Q: What surface does the binder cover on TsaB, the dimerization subunit of the tRNA threonylcarbamoyltransferase complex from Rhodobacterales?

Target: MPPNQYVLAFDTSAAHCAVSLFINGECFDERIEPMVKGQAERLFPLCEKILTLANISWRKLDAIGVCIGPGNFTGVRVGVSAARGLSLSLKIPAIGISRLEAMALDSKSKASVIMDARQDKIYIQDFFDGNALNKPKIINTQNADFSIDAIINADDKNIDLFKNVNVPKCTLPNAIARLAINRIGSENSRPAPMYLQEPNADLPKEQPPKLI

Starting 69-residue minibinder: MTEYEIKKKRQDKLKKQLEELFPDEPDFVDDLPDDFPPSSDDFDVNDPDGSKSILGHLLNFFQKVLGAL

Predicted complex (target, then binder):
């Protein structure tokens, strides 16, 4: 009998601390705690609670899934740093999942994921059956085609601009775990924050995107 | 020394401790979060070691995971 597969996934890039544990490709438990700040303080207790409920130790984990953004600049780096450190500690892969990919999971046909990028801009990426058709980009909100089939979070301020809206089909920690599971063994480079804004000539290349 | 310089020195110490947890991975610190903006005047006399900062919480996180192995 093959051993069980345990995948822990989390997001700290939004106004929450969200964690899930998947056992053999099925969600065992997930916790989403709303919070404005304190994600770094809450991440370990939430992970430990879920592991305790599953009656497993840290060393049983086979992979880490983590959201790499777009999202709050500091919050993305908290999560990415936690995932990298876990990968090094446990000698398991850490797999970065974009928030846009997670929002598209289980969607059907062509749809565009939309996310507010502040300052009258949006992130946009096109998907077919949940598979990316292009790279994500930032555009001025007024330049968007509001008649497309949009996937957009219910609390996104731009939701009422689009004619044909669906919300994401999965919770964020669920989608991160499922996408990470599908990528175990395929691409195991360390996760890195997703930065979409281009630096100007006077700024560092890693300047964060402007986010809400 | 200003309060900003004291907090920056504490942050640098925490980054060094985090780096030391994984001595064979010198790039580990590359994307560690900053605990404050560059001009921050946040100084917490009740947290002189920075253990309640973002980096302090990450350090404690990894120390607890490593200790559980």
């Amino acid at each position: 009998m093959p051993p069980n597969q345990y995948v822990l996934a989390f997001d700290t890039s939004a106004a929450h601390c969200a964690v899930s544990l998947f056992i053999n490709g099925e969600c065992f438990d997930e916790r989403i705690e709303p919070m404005v700040k304190g994600q770094a303080e809450r991440l370990f207790p939430l992970c430990e609670k879920i592991l305790t409920l599953a009656n497993i130790s840290w060393r049983k984990l086979d992979a880490i899934g983590v959201c790499i953004g777009p999202g709050n600049f500091t919050g993305v780096r908290v999560g990415v740093s936690a995932a990298r450190g876990l990968s090094l500690s446990l000698k398991i892969p850490a797999i970065g999942i974009s928030r846009l990919e997670a929002m598209a999971l289980d969607s059907k046909s062509k749809a565009s994921v939309i996310m507010d990028a502040r300052q009258d801009k949006i992130y946009i990426q096109d998907f077919f059956d949940g598979n990316a058709l292009n790279k994500p980009k930032i555009i001025n909100t007024q330049n968007a085609d509001f008649s497309i089939d949009a996937i957009i979070n219910a609390d996104d301020k731009n939701i009422d601009l689009f004619k044909n809206v669906n919300v994401p089909k999965c919770t964020l920690p669920n989608a991160i775990a499922r996408l990470a599971i599908n990528r175990i063994g395929s691409e195991n480079s360390r996760p890195a924050p997703m930065y979409l804004q281009e630096p100007n000539a006077d700024l560092p290349k890693e300047q964060p995107p402007k986010l809400i | 020394m200003t309060e900003y310089e004291i907090k920056k020195k504490r942050q640098d110490k925490l980054k060094k401790q985090l780096e030391e947890l994984f001595p064979d991975e010198p790039d580990f610190v590359d994307d560690l979060p900053d605990d404050f903006p560059p001009s921050s005047d946040d100084f917490d006399v009740n947290d002189p070691d920075g253990s309640k900062s973002i980096l302090g919480h990450l350090l404690n996180f990894f120390q607890k995971v490593l200790g559980a192995l």

A: It covers a largely hydrophobic helical patch, including Phe44, Val78, Leu86 and Leu88, bordered by charged residues such as Glu41, Arg77 and Arg84. The binder's second and third helices supply most of the contact. All structures and outcomes here are computed by a model, not measured.

Q: The binder's Ile54, in the third helix, touches the target's Ala40. What does changing isoleucine 54 to tryptophan do?

A: Predicted affinity decreases sharply, so isoleucine stays. Tryptophan lies against the target's Val78 instead, and the binder's Asp31 shifts its salt bridge from target Arg84 to Arg190. The bulky ring probably cannot fit without disturbing the interface.

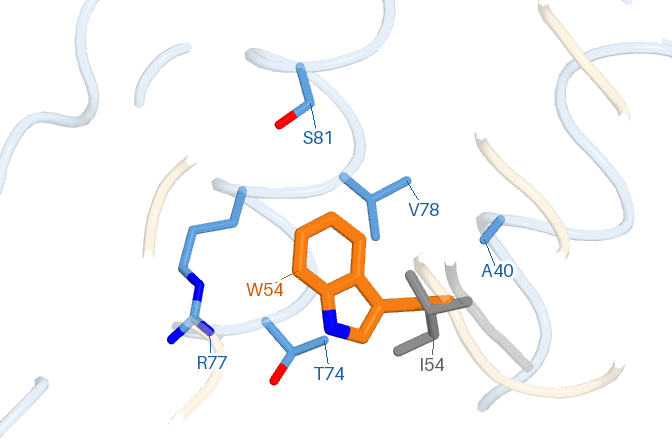
Isoleucine 54 to tryptophan, with the old side chain gray, the new one orange, and target residues including Ala40 and Val78 blue. These views use one predicted model apiece and draw its polar contacts as dashes; the text counts only contacts that most of the models share.

Q: The binder's Phe22 reaches from a loop to the target's Gly85, Leu88 and Ser89. How does phenylalanine 22 to methionine fare?

A: It comes out behind in the prediction and is dropped. Methionine keeps Gly85 and Leu88 but misses Ser89, and binder Leu58 leaves target Ala82. A flexible chain may fill this site less well than a flat ring.

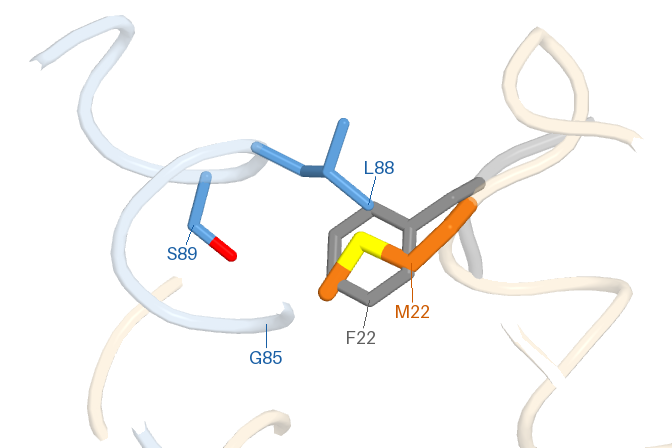
Phenylalanine 22 to methionine, beside target Gly85, Leu88 and Ser89.

Q: What about histidine 57 to lysine, where the third helix meets the target's Ala40 and Glu41?

A: Predicted affinity is about unchanged, and histidine stays. Lysine keeps both neighbors and forms a salt bridge with Glu41, but contacts lost elsewhere, including binder Ile54 with Ala40, may offset it.

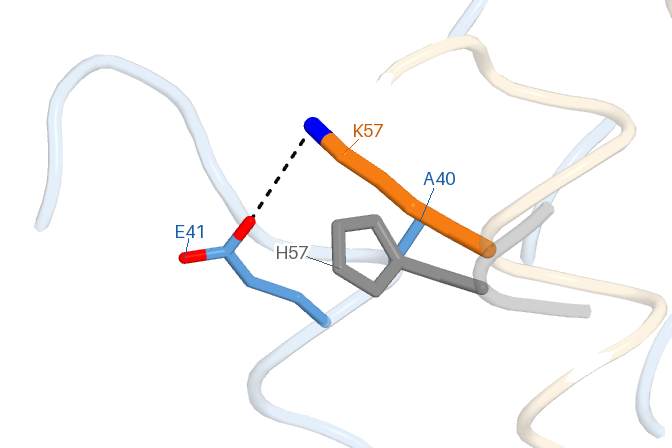
Histidine 57 to lysine, beside target Ala40 and Glu41.

Q: Along that helix, Phe61 sits among the target's Leu43, Phe44, Trp58 and Leu86. What follows from phenylalanine 61 to methionine?

A: A predicted gain makes this the best design so far. Methionine touches Leu43, Phe44 and Leu86, though not Trp58. Its flexibility may suit the hydrophobic pocket in this particular design, but the contacts offer no clear explanation.

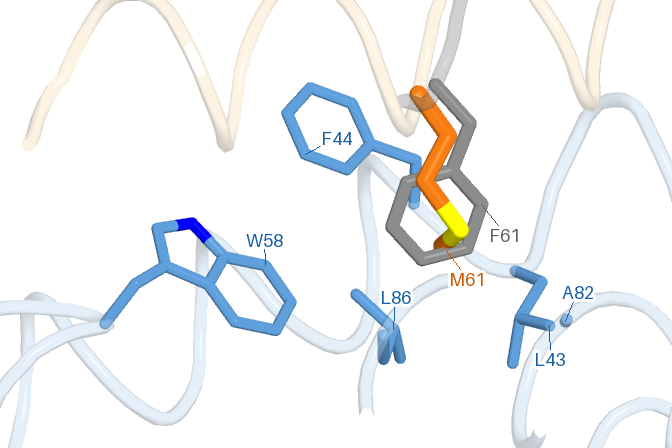
Phenylalanine 61 to methionine, among target Leu43, Phe44, Trp58 and Leu86.

Q: With Met61 carried forward, what about phenylalanine 22 to leucine plus lysine 64 to leucine? Phe22 touches target Gly85 and Leu88, and Lys64, in the third helix, touches target Phe44.

A: This design is far less likely to bind, by the model, and neither substitution is kept. The binder cannot be placed reliably, so its contacts are unknown, and either change could be responsible.

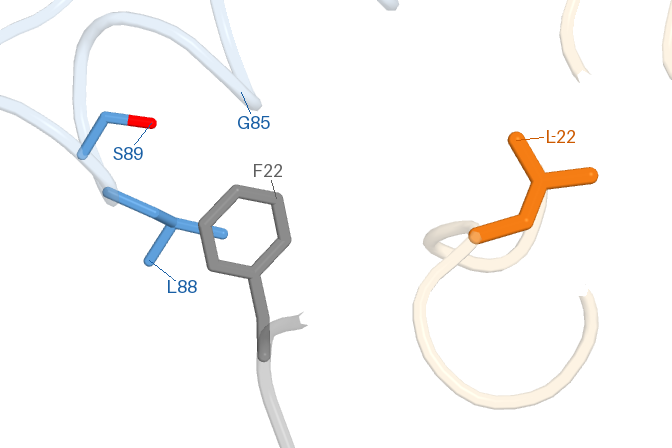
Phenylalanine 22 to leucine, overlaid on the earlier pose near target Gly85, Leu88 and Ser89.

Q: The third helix's Leu58 rests on the target's Ala82. How does leucine 58 to tyrosine compare?

A: It is expected to be a weaker binder, so leucine remains. Tyrosine touches target Ser81 and Ala82 and hydrogen bonds to the backbone of Val78, but binder Asp27 and Asp30 lose hydrogen bonds. Making room for the ring probably displaces the second helix.

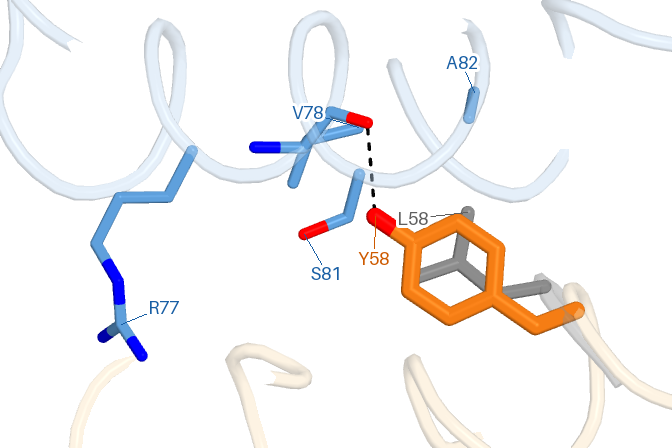
Leucine 58 to tyrosine, near target Val78, Ser81 and Ala82.

Q: In the second helix, Pro33 contacts the target's Arg77 and Val78. What does proline 33 to methionine bring?

A: It comes out ahead in the prediction and is carried forward. Methionine itself has no lasting target contact, but binder Leu32 now meets target Ser81, and binder Asp35 lies against Arg77 with a backbone hydrogen bond. Removing proline's backbone constraint may let this segment settle differently.

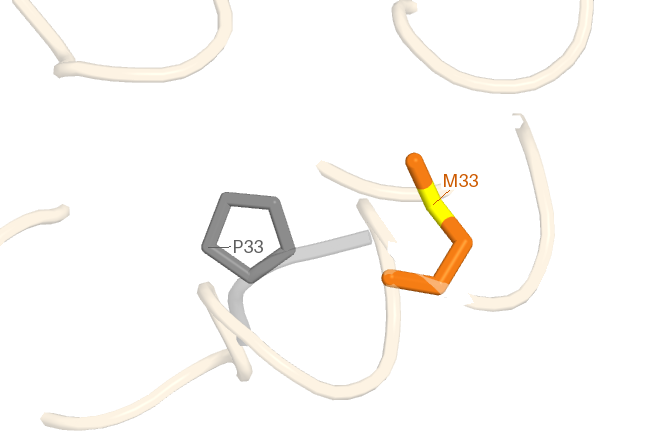
Proline 33 to methionine, with the old binder overlaid on the new pose.

Q: What about isoleucine 54 to methionine with valine 65 to leucine, both in the third helix? Ile54 now touches target Ala40 and Val78, and Val65 touches target Phe44, Trp58, Leu86 and Leu90.

A: The predicted loss is large, and both are discarded. Met54 keeps its neighbors and adds target Thr74, while Leu65 touches only Trp58 and Ser89. The binder's Leu32 and Phe36 also lose their hold. Leucine may be too long for valine's pocket, though the two effects cannot be separated.

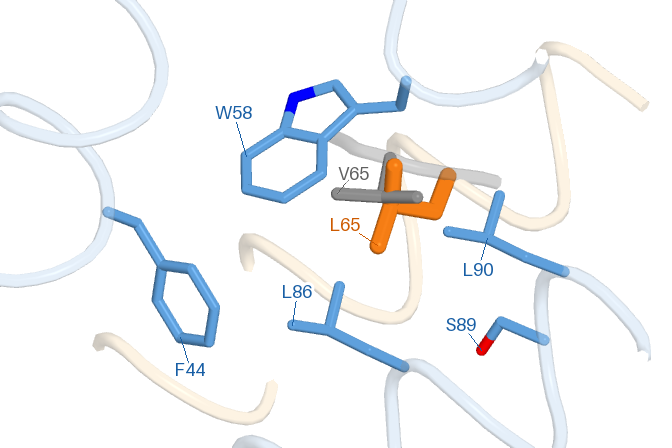
Valine 65 to leucine, among target Phe44, Trp58, Leu86, Ser89 and Leu90.

Q: The binder's Phe22 now leans on target Leu88, and its Leu32 on target Ser81. What happens with phenylalanine 22 to tyrosine and leucine 32 to asparagine?

A: The design falls far behind in the prediction and is set aside. No dependable bound arrangement emerges. Both substitutions add polarity to hydrophobic side chains, which may make burial costly, but neither can be singled out.

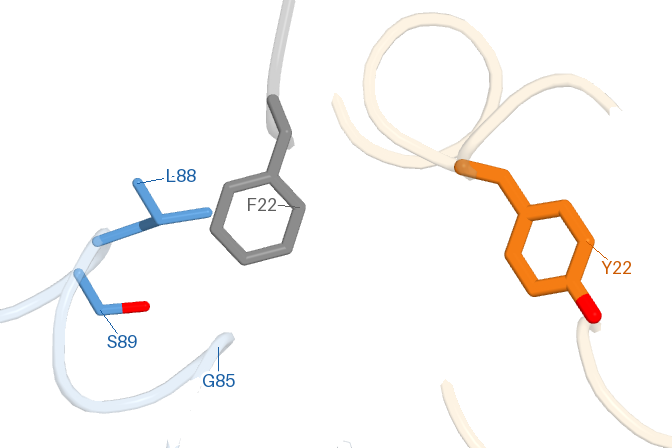
Phenylalanine 22 to tyrosine, overlaid on the earlier pose near target Gly85, Leu88 and Ser89.

Q: And phenylalanine 22 to glycine alone, at that same contact with Leu88?

A: Predicted affinity decreases steeply, so phenylalanine stays. Glycine makes no stable contact, and binder Leu32 loses target Ser81. The ring probably supports the neighboring helix as well as covering Leu88, whereas glycine leaves a gap and a looser loop.

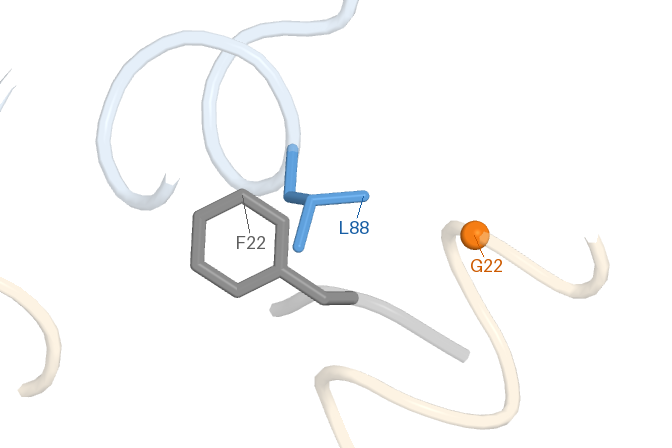
Phenylalanine 22 to glycine near target Leu88, with the old binder overlaid on the new pose.

Q: Neither Arg10 in the binder's first helix nor Ala68 in its third touches the target consistently. What about arginine 10 to isoleucine with alanine 68 to serine?

A: Predicted affinity increases, and both join the best design so far. Ile10 stays off the target, and Ser68 only grazes the target's Trp58. These contacts do not explain the gain or show which substitution matters.

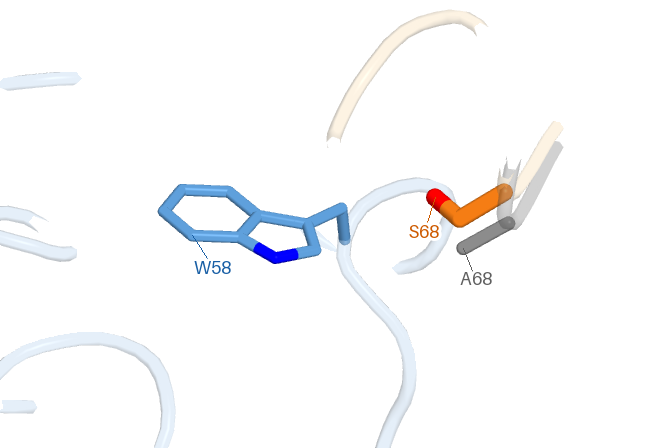
Alanine 68 to serine, beside target Trp58.

Q: The binder's Ser39 lies in a loop without persistent target contact. What does serine 39 to glutamine do?

A: The prediction comes out about level, and serine is retained. Glutamine finds no regular partner either, consistent with one polar side chain standing in for another.

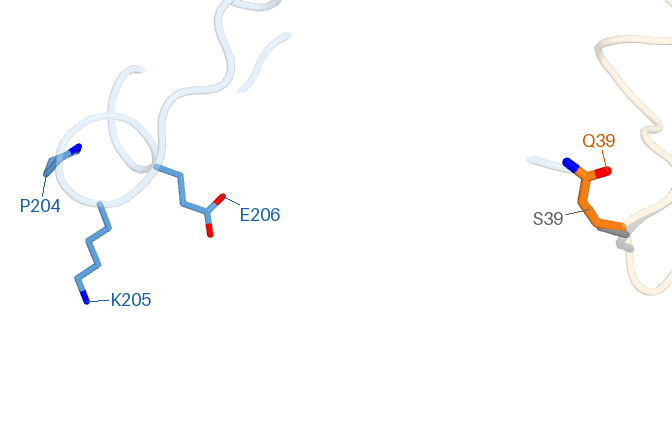
Serine 39 to glutamine, with target Pro204, Lys205 and Glu206.

Q: Tyr4, in the binder's first helix, is also off the interface. How about tyrosine 4 to lysine with serine 39 to phenylalanine?

A: That gives a predicted loss, and neither is adopted. Neither new residue engages the target, but binder Asp35 loses its backbone hydrogen bond to target Arg77. The effect may be indirect, through the binder's shape, and could come from either substitution.

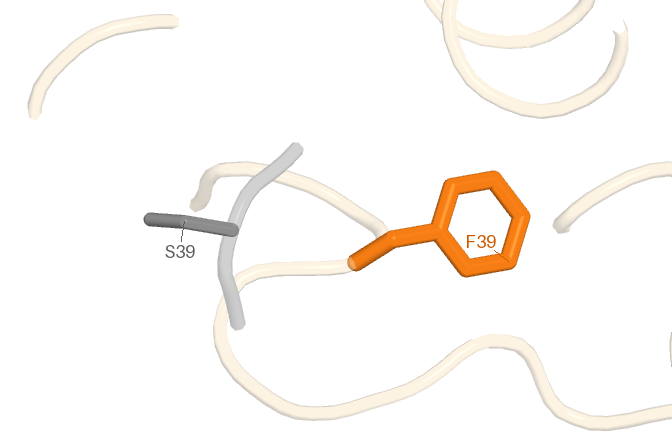
Serine 39 to phenylalanine, with the old binder overlaid on the new pose.

Q: What about tyrosine 4 to arginine alone, at that same noncontacting position?

A: It is expected to bind about equally well, so tyrosine stays. Arginine also forms no lasting contact, and the position appears to tolerate a positive charge.

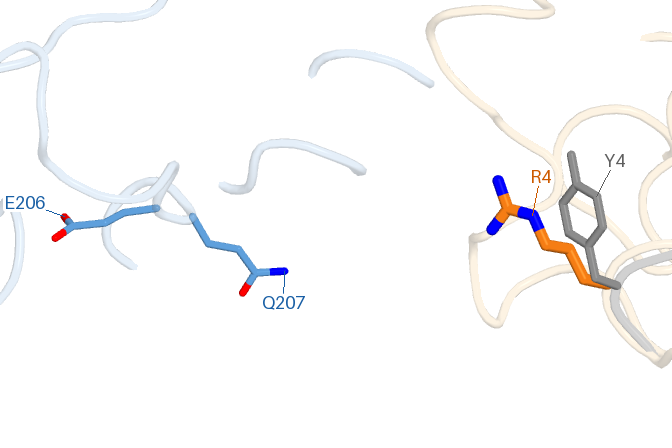
Tyrosine 4 to arginine, with target Glu206 and Gln207.

Q: The binder's Met61 now touches target Leu43, Phe44, Ala82 and Leu86. What happens on reverting methionine 61 to phenylalanine?

A: Predicted affinity hardly moves, and methionine is kept. The ring holds the same neighbors and adds target Trp58. Methionine's earlier advantage therefore seems to depend on the rest of the binder, and here either hydrophobic side chain serves.

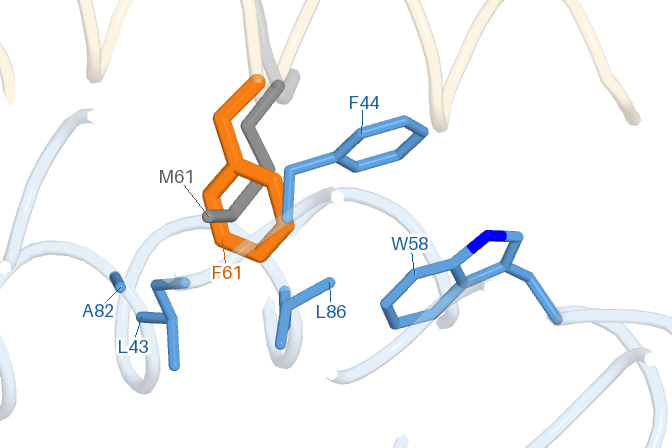
Methionine 61 to phenylalanine, among target Leu43, Phe44, Trp58, Ala82 and Leu86.

Q: The binder's loop residue Glu25 rests against target Leu88. How does glutamate 25 to serine fare?

A: It roughly ties in the prediction, leaving glutamate in place. Serine only brushes Leu88, which suggests that this contact contributes little.

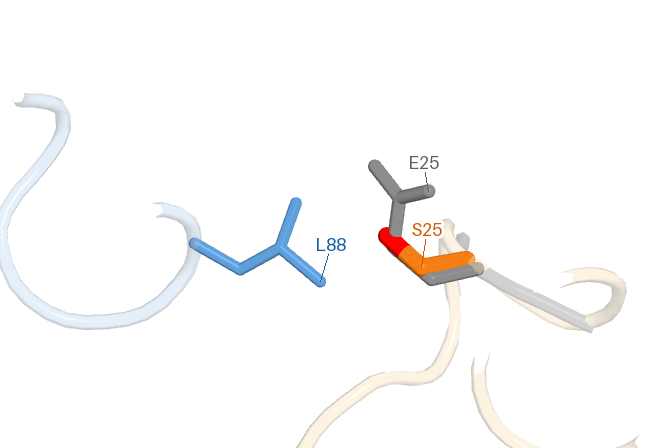
Glutamate 25 to serine, beside target Leu88.

Q: What about aspartate 35 to glutamate with phenylalanine 62 to aspartate? Asp35, in the second helix, touches target Arg77 and makes a backbone hydrogen bond to it, while Phe62, in the third, covers target Ala82 and Gly85.

A: By the model, this design is less likely to bind, and it is not kept. Glu35 preserves the Arg77 interactions, but Asp62 reaches only Gly85. Binder Phe36 also loses target Val78, and binder Met61 loses target Leu43. Placing a charge on a nonpolar surface is a plausible cause, although the pairing leaves that unproven.

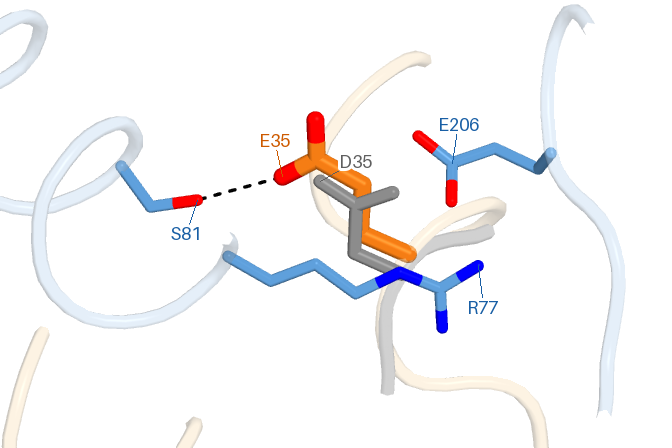
Aspartate 35 to glutamate, with target Arg77, Ser81 and Glu206.

Q: Which design is best overall?

A: It combines arginine 10 to isoleucine, proline 33 to methionine, phenylalanine 61 to methionine and alanine 68 to serine. It is expected to be a far stronger binder than the starting design, and its interface is confidently predicted.

Its sequence is: MTEYEIKKKIQDKLKKQLEELFPDEPDFVDDLMDDFPPSSDDFDVNDPDGSKSILGHLLNMFQKVLGSL

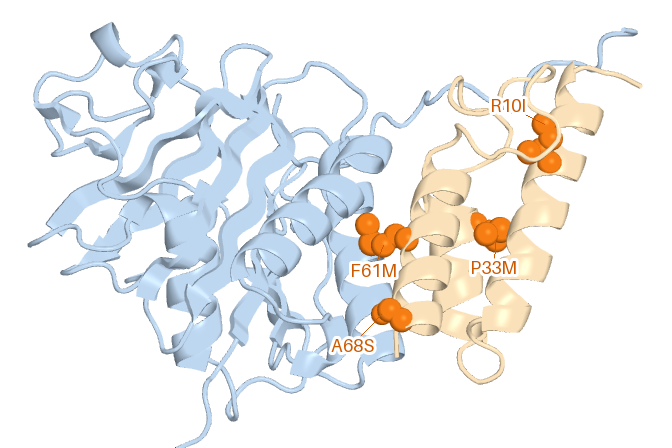
The final complex, with the target pale blue, the binder pale orange, and side chains that differ from the start as orange spheres.

Q: What does this target want from a binder?

A: The predictions favor closely fitted hydrophobic side chains along the binder's third helix: Ile54 and Leu58 over target Ala40, Val78 and Ala82, and methionine or phenylalanine at 61 beside target Phe44 and Leu86. Binder Phe62 and Val65 also look worth keeping, though that evidence comes from paired substitutions.

Elsewhere, they favor phenylalanine at 22 against target Leu88, and methionine over proline at 33, with binder Leu32, Asp35 and Phe36 along target Arg77, Val78 and Ser81. Binder Phe28 and Asp31 meet target Arg84, but no substitution tests them. Positions 4, 25, 39 and 57 tolerate the polar replacements made singly.

They disfavor large rings at 54 and 58, removal of the ring at 22 and, less certainly, polar residues at 32 and 62. An added salt bridge or hydrogen bond need not raise predicted affinity when other contacts are lost along with it.